Scientist: The target is the araC/xylS-type HTH domain of SAR0107, an uncharacterized transcriptional regulator from Staphylococcus aureus: NQVCDYIELHFHEDLSLSELSEYVGWSESHLSKKFAESLGVGFQHFLNTTRIEHAKLDLTYTDETITDIALQNGFSSAASFARTFKHFTHQTPKQYRGD

The starting nanobody, numbered sequentially, is: EVQLVESGGGLVQPGGSLTLSCAASGSISSIAEMAWYRQAPGKKRELVAGIYATGKTRYADSVKGRFTISRDNAKNSVYLQMNSLRAEDTAVYYCAVHLVGIISKIHWGQGTLVTVSS

Structure prediction before any mutation:
């Protein structure tokens, strides 16, 4: 839907729930409720899923550093990226790439 | 479902310029990112440049300052202006797109050969 499409177009940016609520014209609590009902997950989980899925492709098809991949996929730091990546994939980014 | 048509490859002298283009067509959703990758013989495929629907760009360090990526959202097209070409830029260049709804998949073009040689 419109919300998910917006997230997939903007995942590389610093996207917040408040920005998204402004875009769709809904309160943050209504938006959060719609996420839970429609997708079974919250906004941050969906955003992180999107970011991690794109990052897996970057790890596979580029020689970019872990830090650059993190920043290009919207994470604020390599540390935040690695923590999230391990949470979602059960591997560090280095392990996923085969280093 | 999505078809990617690349053009603009060829033989060029060192220091020369080429423009690659790629048009996406078919029954396609919005395109979250359009990109160019390249693969030289015996080497891994590597990102050259990407451009998001928002206009934000990214470049491999080896091409920064020499290559410029752009996209025309109305034509679902991406372009790579390659200037100051060097022998190490010789490779097959692939158009790639990420579609909204299936962002975990790269859709690849067939590739266009760029040869930089005296």
């Amino acid at each position: 839907n419109q919300v998910c499409d917006y997230i997939e177009l903007h995942f590389h940016e610093d996207l917040s729930l408040s920005e998204l609520s402004e875009y769709v014209g809904w309160s943050e609590s209504h938006l959060s409720k719609k996420f839970a009902e429609s997708l079974g997950v919250g906004f941050q989980h969906f955003l992180n899923t999107t970011r991690i899925e794109h990052a897996k492709l970057d790890l596979t098809y580029t020689d970019e550093t872990i830090t650059d991949i993190a920043l290009q996929n919207g994470f604020s730091s390599a540390a935040s990226f690695a923590r999230t990546f391990k949470h979602f994939t059960h591997q560090t980014p280095k392990q996923y790439r085969g280093d | 479902e999505v078809q990617l048509v690349e053009s603009g490859g060829g033989l060029v002298q060192p220091g020369g310029s080429l423009t690659l283009s790629c048009a996406a067509s078919g029954s396609i959703s919005s395109i979250a990112e359009m990109a160019w990758y390249r693969q030289a013989p015996g080497k891994k495929r590597e990102l050259v440049a990407g451009i998001y629907a928002t206009g934000k760009t990214r470049y491999a360090d080896s091409v920064k300052g020499r290559f410029t990526i752009s996209r025309d959202n109305a034509k679902n097209s991406v372009y790579l202006q390659m200037n100051s070409l060097r022998a190490e830029d010789t490779a097959v260049y692939y158009c790639a797109v990420h579609l909204v709804g299936i962002i975990s998949k790269i859709h690849w073009g067939q590739g266009t050969l760029v040869t930089v040689s005296s």

Colleague: All structures and binding outcomes here are computed predictions, with nothing measured experimentally.

Scientist: In the binder, CDR1's Glu33 hydrogen-bonds to target His54, and CDR3's Val100 rests against target Asp5, Glu8 and Leu9. True or false: E33L with V100A would cost some binding.

Colleague: True, predicted binding falls, so the start remains the reference. Leu33 has no steady partner and Ala100 misses target Leu9. Either loss could matter.

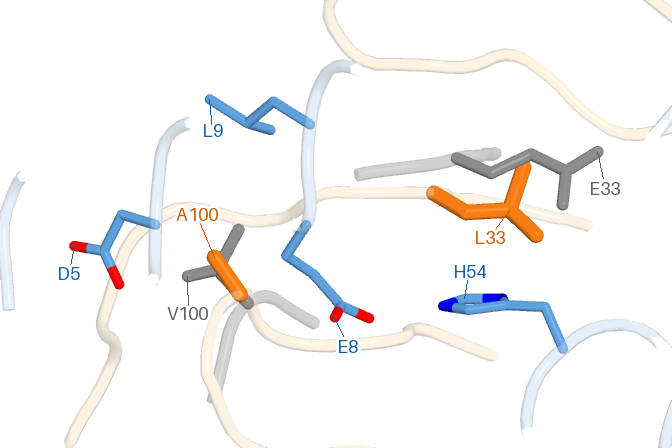
E33L and V100A near target Asp5, Glu8, Leu9 and His54, with old side chains gray, new ones orange and target residues blue. In every panel, a dashed line is a polar contact in that particular model; the text follows the consensus of the predictions, so the two can differ.

Scientist: In CDR3, Lys105 has no steady contact, while Ile106 lies against target Leu57 and Tyr61. Assume K105R and I106L are introduced. Is binding predicted to drop?

Colleague: Yes, sharply. No reliable pose emerges, so contacts cannot explain why such conservative edits cost so much.

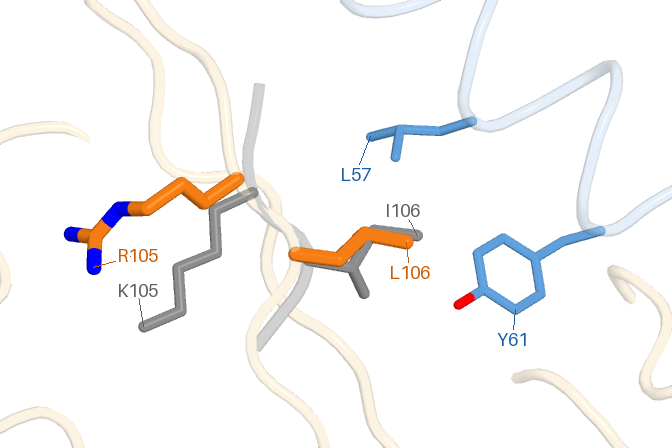
K105R and I106L with target Leu57 and Tyr61.

Scientist: CDR1's Ala32 grazes target Glu8 and Leu9, and CDR3's Ser104 meets target Glu53. Does A32V with S104G improve recognition?

Colleague: Yes, predicted recognition improves, and this becomes the reference. Val32 also brushes target Phe11 and His54, while Gly104 only skims Glu53 and Leu57. Binder Arg45 and His98 gain contact with target Tyr61 and Leu57 respectively, though binder Glu33 loses its hydrogen bond. Valine may fill space, or glycine may let the loop settle.

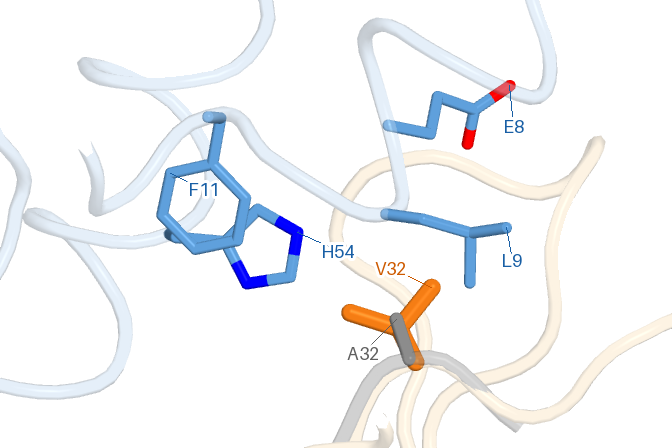
A32V with target Glu8, Leu9, Phe11 and His54.

Scientist: CDR2's Lys56 leans on target His12, and binder Val100 still covers target Asp5, Glu8 and Leu9. Is binding diminished in the design with K56F and V100A?

Colleague: Yes, predicted binding is greatly diminished. The binder's placement is uncertain, and neither edit can be singled out.

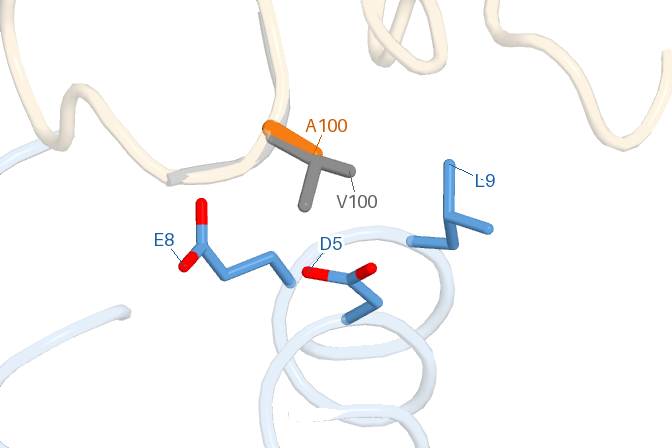
V100A with target Asp5, Glu8 and Leu9.

Scientist: CDR2's Tyr59 grazes target Glu64, as binder Gly104 does target Glu53 and Leu57. Does Y59N with G104S strengthen the binder's hold?

Colleague: No, modelled binding gets weaker. Asn59 remains peripheral and Ser104 regains target Glu53, but binder Tyr52 loses its hydrogen bond to target Gln72, and binder His98 leaves target His54. Serine may constrain the loop, though Y59N could also be responsible.

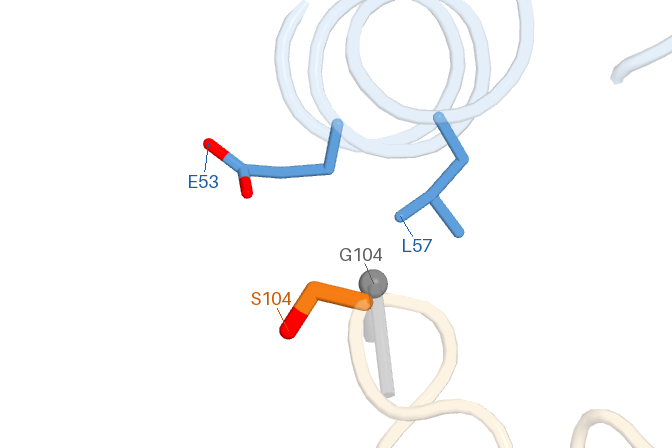
G104S with target Glu53 and Leu57.

Scientist: Besides that Gln72 bond, the reference's CDR2 Tyr52 contacts target Phe11 and His12, sharing the histidine with binder Lys56. True or false: Y52D with K56N would cost binding.

Colleague: True, the predicted loss is large, with no dependable pose. Short polar side chains probably cover those target rings poorly.

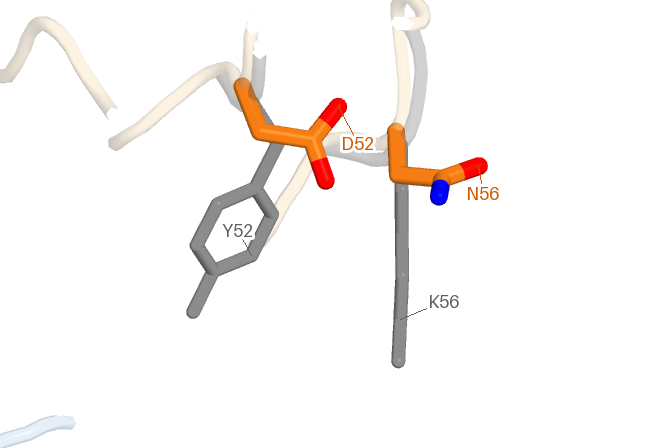
Y52D and K56N, with the old binder laid onto the new pose.

Scientist: CDR2's Arg58 forms a salt bridge with target Asp58 and, like binder Tyr52, touches target Gln72. Assume Y52T and R58Y are introduced. Is binding predicted to drop?

Colleague: Yes, steeply, and the binder cannot be placed with confidence. Losing the ring at 52, the charge at 58, or both is a plausible cause.

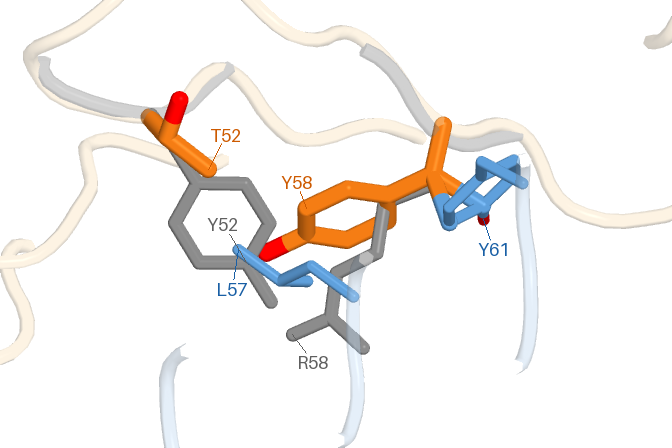
Y52T and R58Y with target Leu57 and Tyr61, the old binder overlaid on the new pose.

Scientist: Take binder Lys56 again, on target His12, and binder Val100, on target Asp5, Glu8 and Leu9. Does K56R with V100A improve recognition?

Colleague: No, predicted recognition is far worse, without a trustworthy pose. Keeping the positive charge at 56 is not enough, at least alongside V100A.

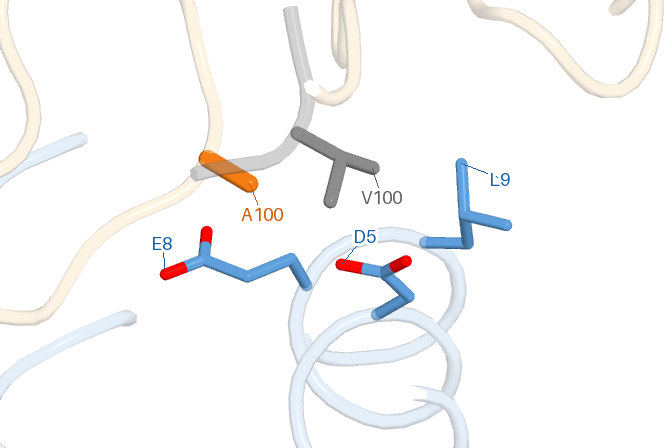
V100A beside target Asp5, Glu8 and Leu9.

Scientist: Binder Val32 lightly touches target Glu8, Leu9, Phe11 and His54, and binder Gly104 skims target Glu53 and Leu57. Is binding diminished with V32M and G104W?

Colleague: Yes, severely, according to the prediction. No clear pose emerges, perhaps because one or both larger side chains crowd the interface.

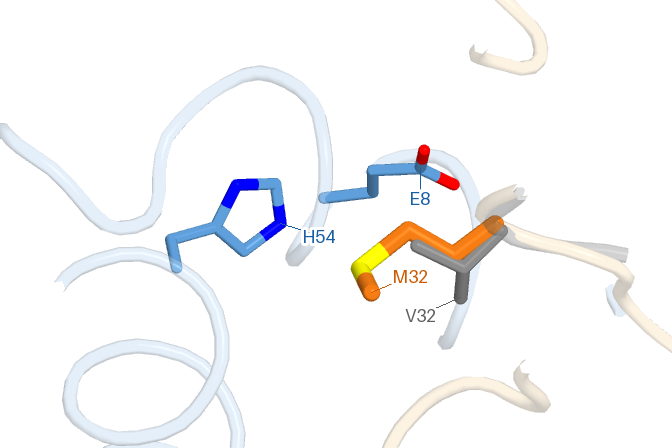
V32M with target Glu8 and His54, the old binder overlaid on the new pose.

Scientist: CDR3's His98 sits against target His54 and Leu57, and its Val100 against target Asp5, Glu8 and Leu9. Does H98R with V100A strengthen the hold?

Colleague: Yes, predicted binding strengthens, making this the reference. Arg98 keeps both contacts, hydrogen-bonds to the side chain and backbone of target His54, and forms a salt bridge with Asp58. Binder Ala100 retains only target Glu8. A long, positive side chain plausibly suits this acidic helix, although the edits are not tested separately.

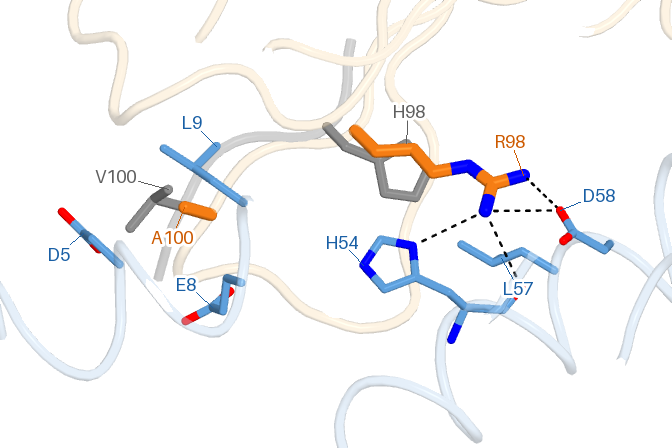
H98R and V100A with target Asp5, Glu8, Leu9, His54, Leu57 and Asp58.

Scientist: Binder Lys56 still meets target His12, and binder Ile106 meets target Leu57 and Tyr61. True or false: K56R with I106L would cost binding.

Colleague: True, much of the predicted binding is lost. Arg56 hydrogen-bonds to the target backbone at His12 and Gln72, and binder Leu106 keeps both partners. However, framework Tyr37 and Leu47 lose their respective contacts with target Tyr61 and Thr62. The new bonds may come at the price of shifting the binder.

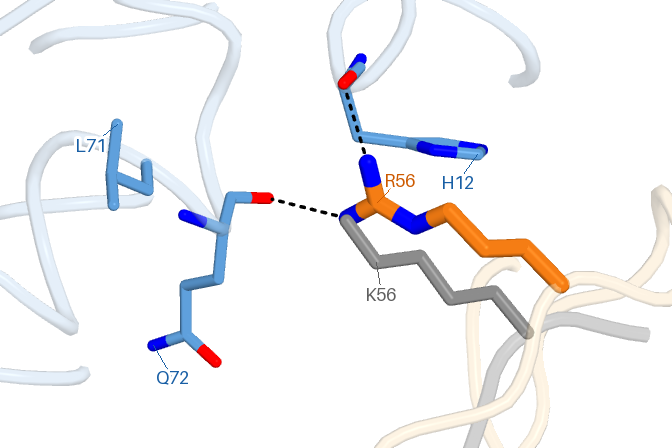
K56R with target His12, Leu71 and Gln72.

Scientist: CDR1's Ile31 just reaches target Leu9, and CDR3's Leu99 has no steady partner. Assume I31W and L99N are introduced. Is binding predicted to drop?

Colleague: Yes, by a wide margin. Trp31 and Asn99 only graze target Leu9 and His54 respectively, while binder Tyr52 loses target Phe11 and its bond to Gln72. The original residues may help shape the loops.

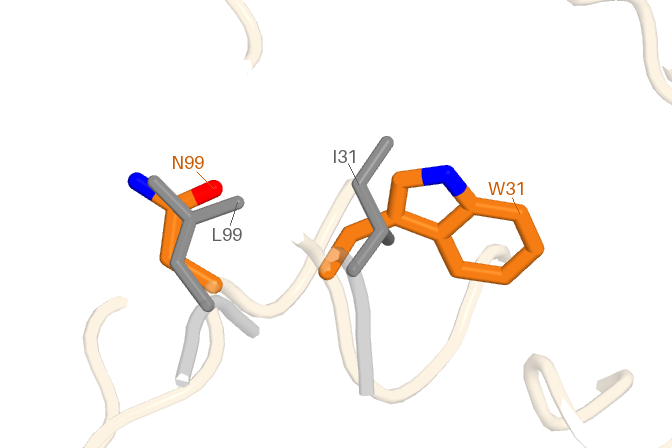
I31W and L99N in the binder.

Scientist: In the reference, binder Val32 now rests on target Leu9, and binder Lys56 on target His12. Does V32H with K56F improve recognition?

Colleague: No, computed recognition worsens greatly, and the pose is unresolved. Every design replacing Lys56 so far fares badly, suggesting lysine fits best, though histidine may also be too bulky or polar at 32.

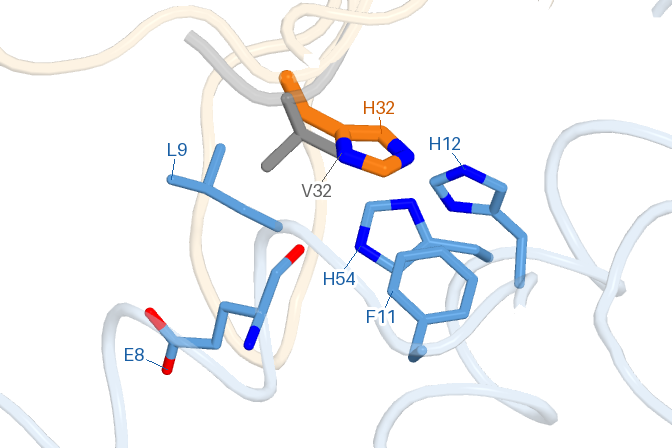
V32H with target Glu8, Leu9, Phe11, His12 and His54.

Scientist: Binder Ile31 brushes target Leu9, while binder Tyr52 engages target Phe11, His12 and Gln72. Is binding diminished with I31V and Y52N?

Colleague: Yes, it is predicted to be much weaker, with no reliable placement. Aspartate, threonine and asparagine at 52 all accompany large losses, hinting that the ring matters, though each comes with another edit.

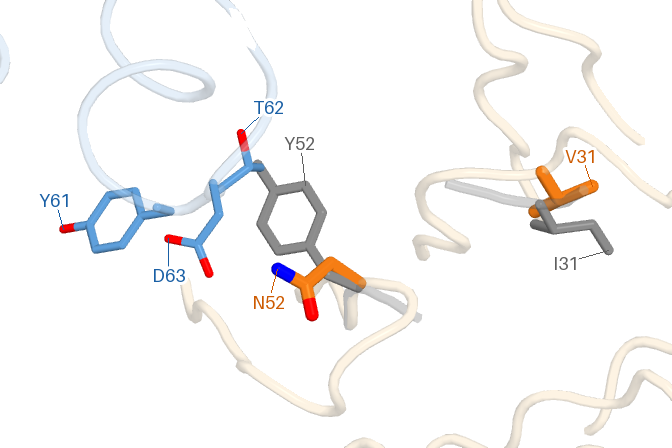
I31V and Y52N with target Tyr61, Thr62 and Asp63, the old binder overlaid on the new pose.

Scientist: Binder Ala100 touches target Glu8, and binder Ile106 touches target Leu57 and Tyr61. Does A100V with I106L strengthen the hold?

Colleague: Yes, predicted binding strengthens slightly, and this becomes the reference. Val100 recovers target Asp5 and Leu9, while binder Leu106 keeps the same partners. Valine's wider coverage may explain the gain. Since leucine is tolerated here, K105R and K56R become the likelier causes of the earlier losses with I106L.

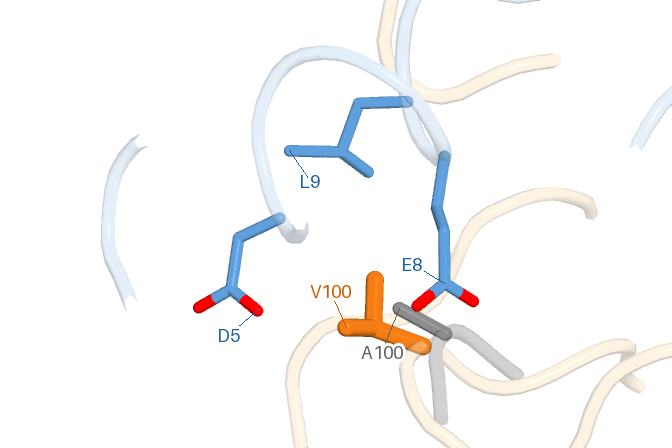
A100V with target Asp5, Glu8 and Leu9.

Scientist: Binder Val100 again spans target Asp5, Glu8 and Leu9, and binder Gly104 skims target Glu53 and Leu57. True or false: V100H with G104V would cost binding.

Colleague: True, predicted binding falls heavily. His100 keeps only target Glu8. Binder Val104 presses on target Glu53, His54 and Leu57, while binder Arg98 loses its packing against that histidine. Valine may intrude on the arginine's space, or His100 may fit poorly.

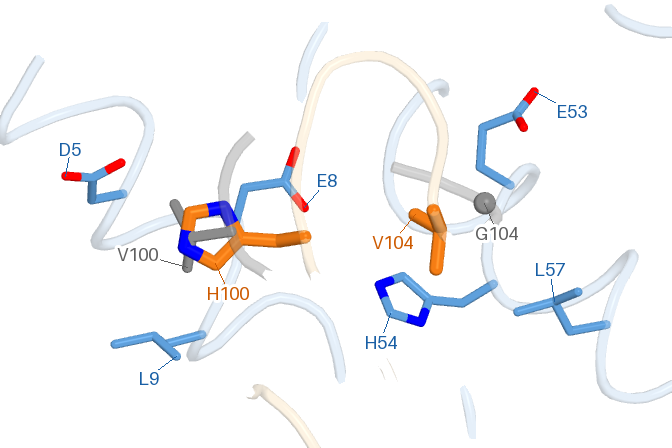
V100H and G104V with target Asp5, Glu8, Leu9, Exx.

Scientist: Which design is best overall?

Colleague: The one differing from the start by A32V, H98R, S104G and I106L. It has a confidently modelled interface and is predicted to bind far better than the start: EVQLVESGGGLVQPGGSLTLSCAASGSISSIVEMAWYRQAPGKKRELVAGIYATGKTRYADSVKGRFTISRDNAKNSVYLQMNSLRAEDTAVYYCAVRLVGIIGKLHWGQGTLVTVSS

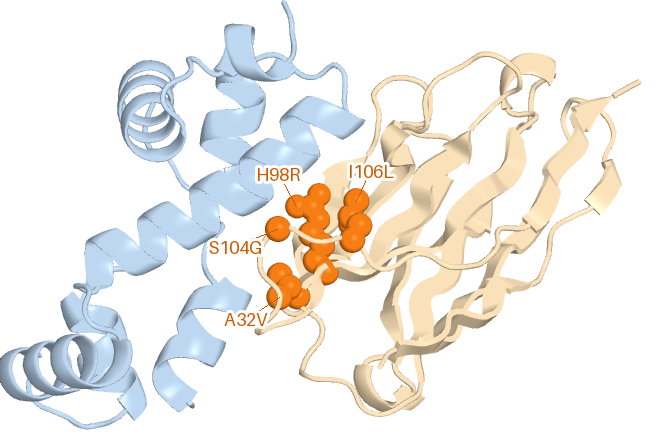
The final complex, with the target pale blue, the binder pale orange and side chains that differ from the start as orange spheres.

Scientist: What does this target want from a binder?

Colleague: The edits come in pairs, so single-position preferences are inferences. In CDR2, the predictions favor aromatic Tyr52 over target Phe11 and His12, supported by binder Thr54 and Lys56. They favor positive arginines at binder 58 and 98, both pairing with target Asp58.

Compact hydrophobic side chains suit the binder elsewhere: Val32 near target Phe11, Val100 along target Asp5, Glu8 and Leu9, and leucine or isoleucine at 106 against target Leu57 and Tyr61. Framework Tyr37, Arg45, Leu47 and Trp108 also gather around that tyrosine.

The predictions favor glycine at binder 104 and keeping Ile31, Leu99 and Lys105 despite their scant contact. They disfavor bulk at 32 or 104, histidine at 100, short polar residues at 52, and replacing Lys56, even with arginine.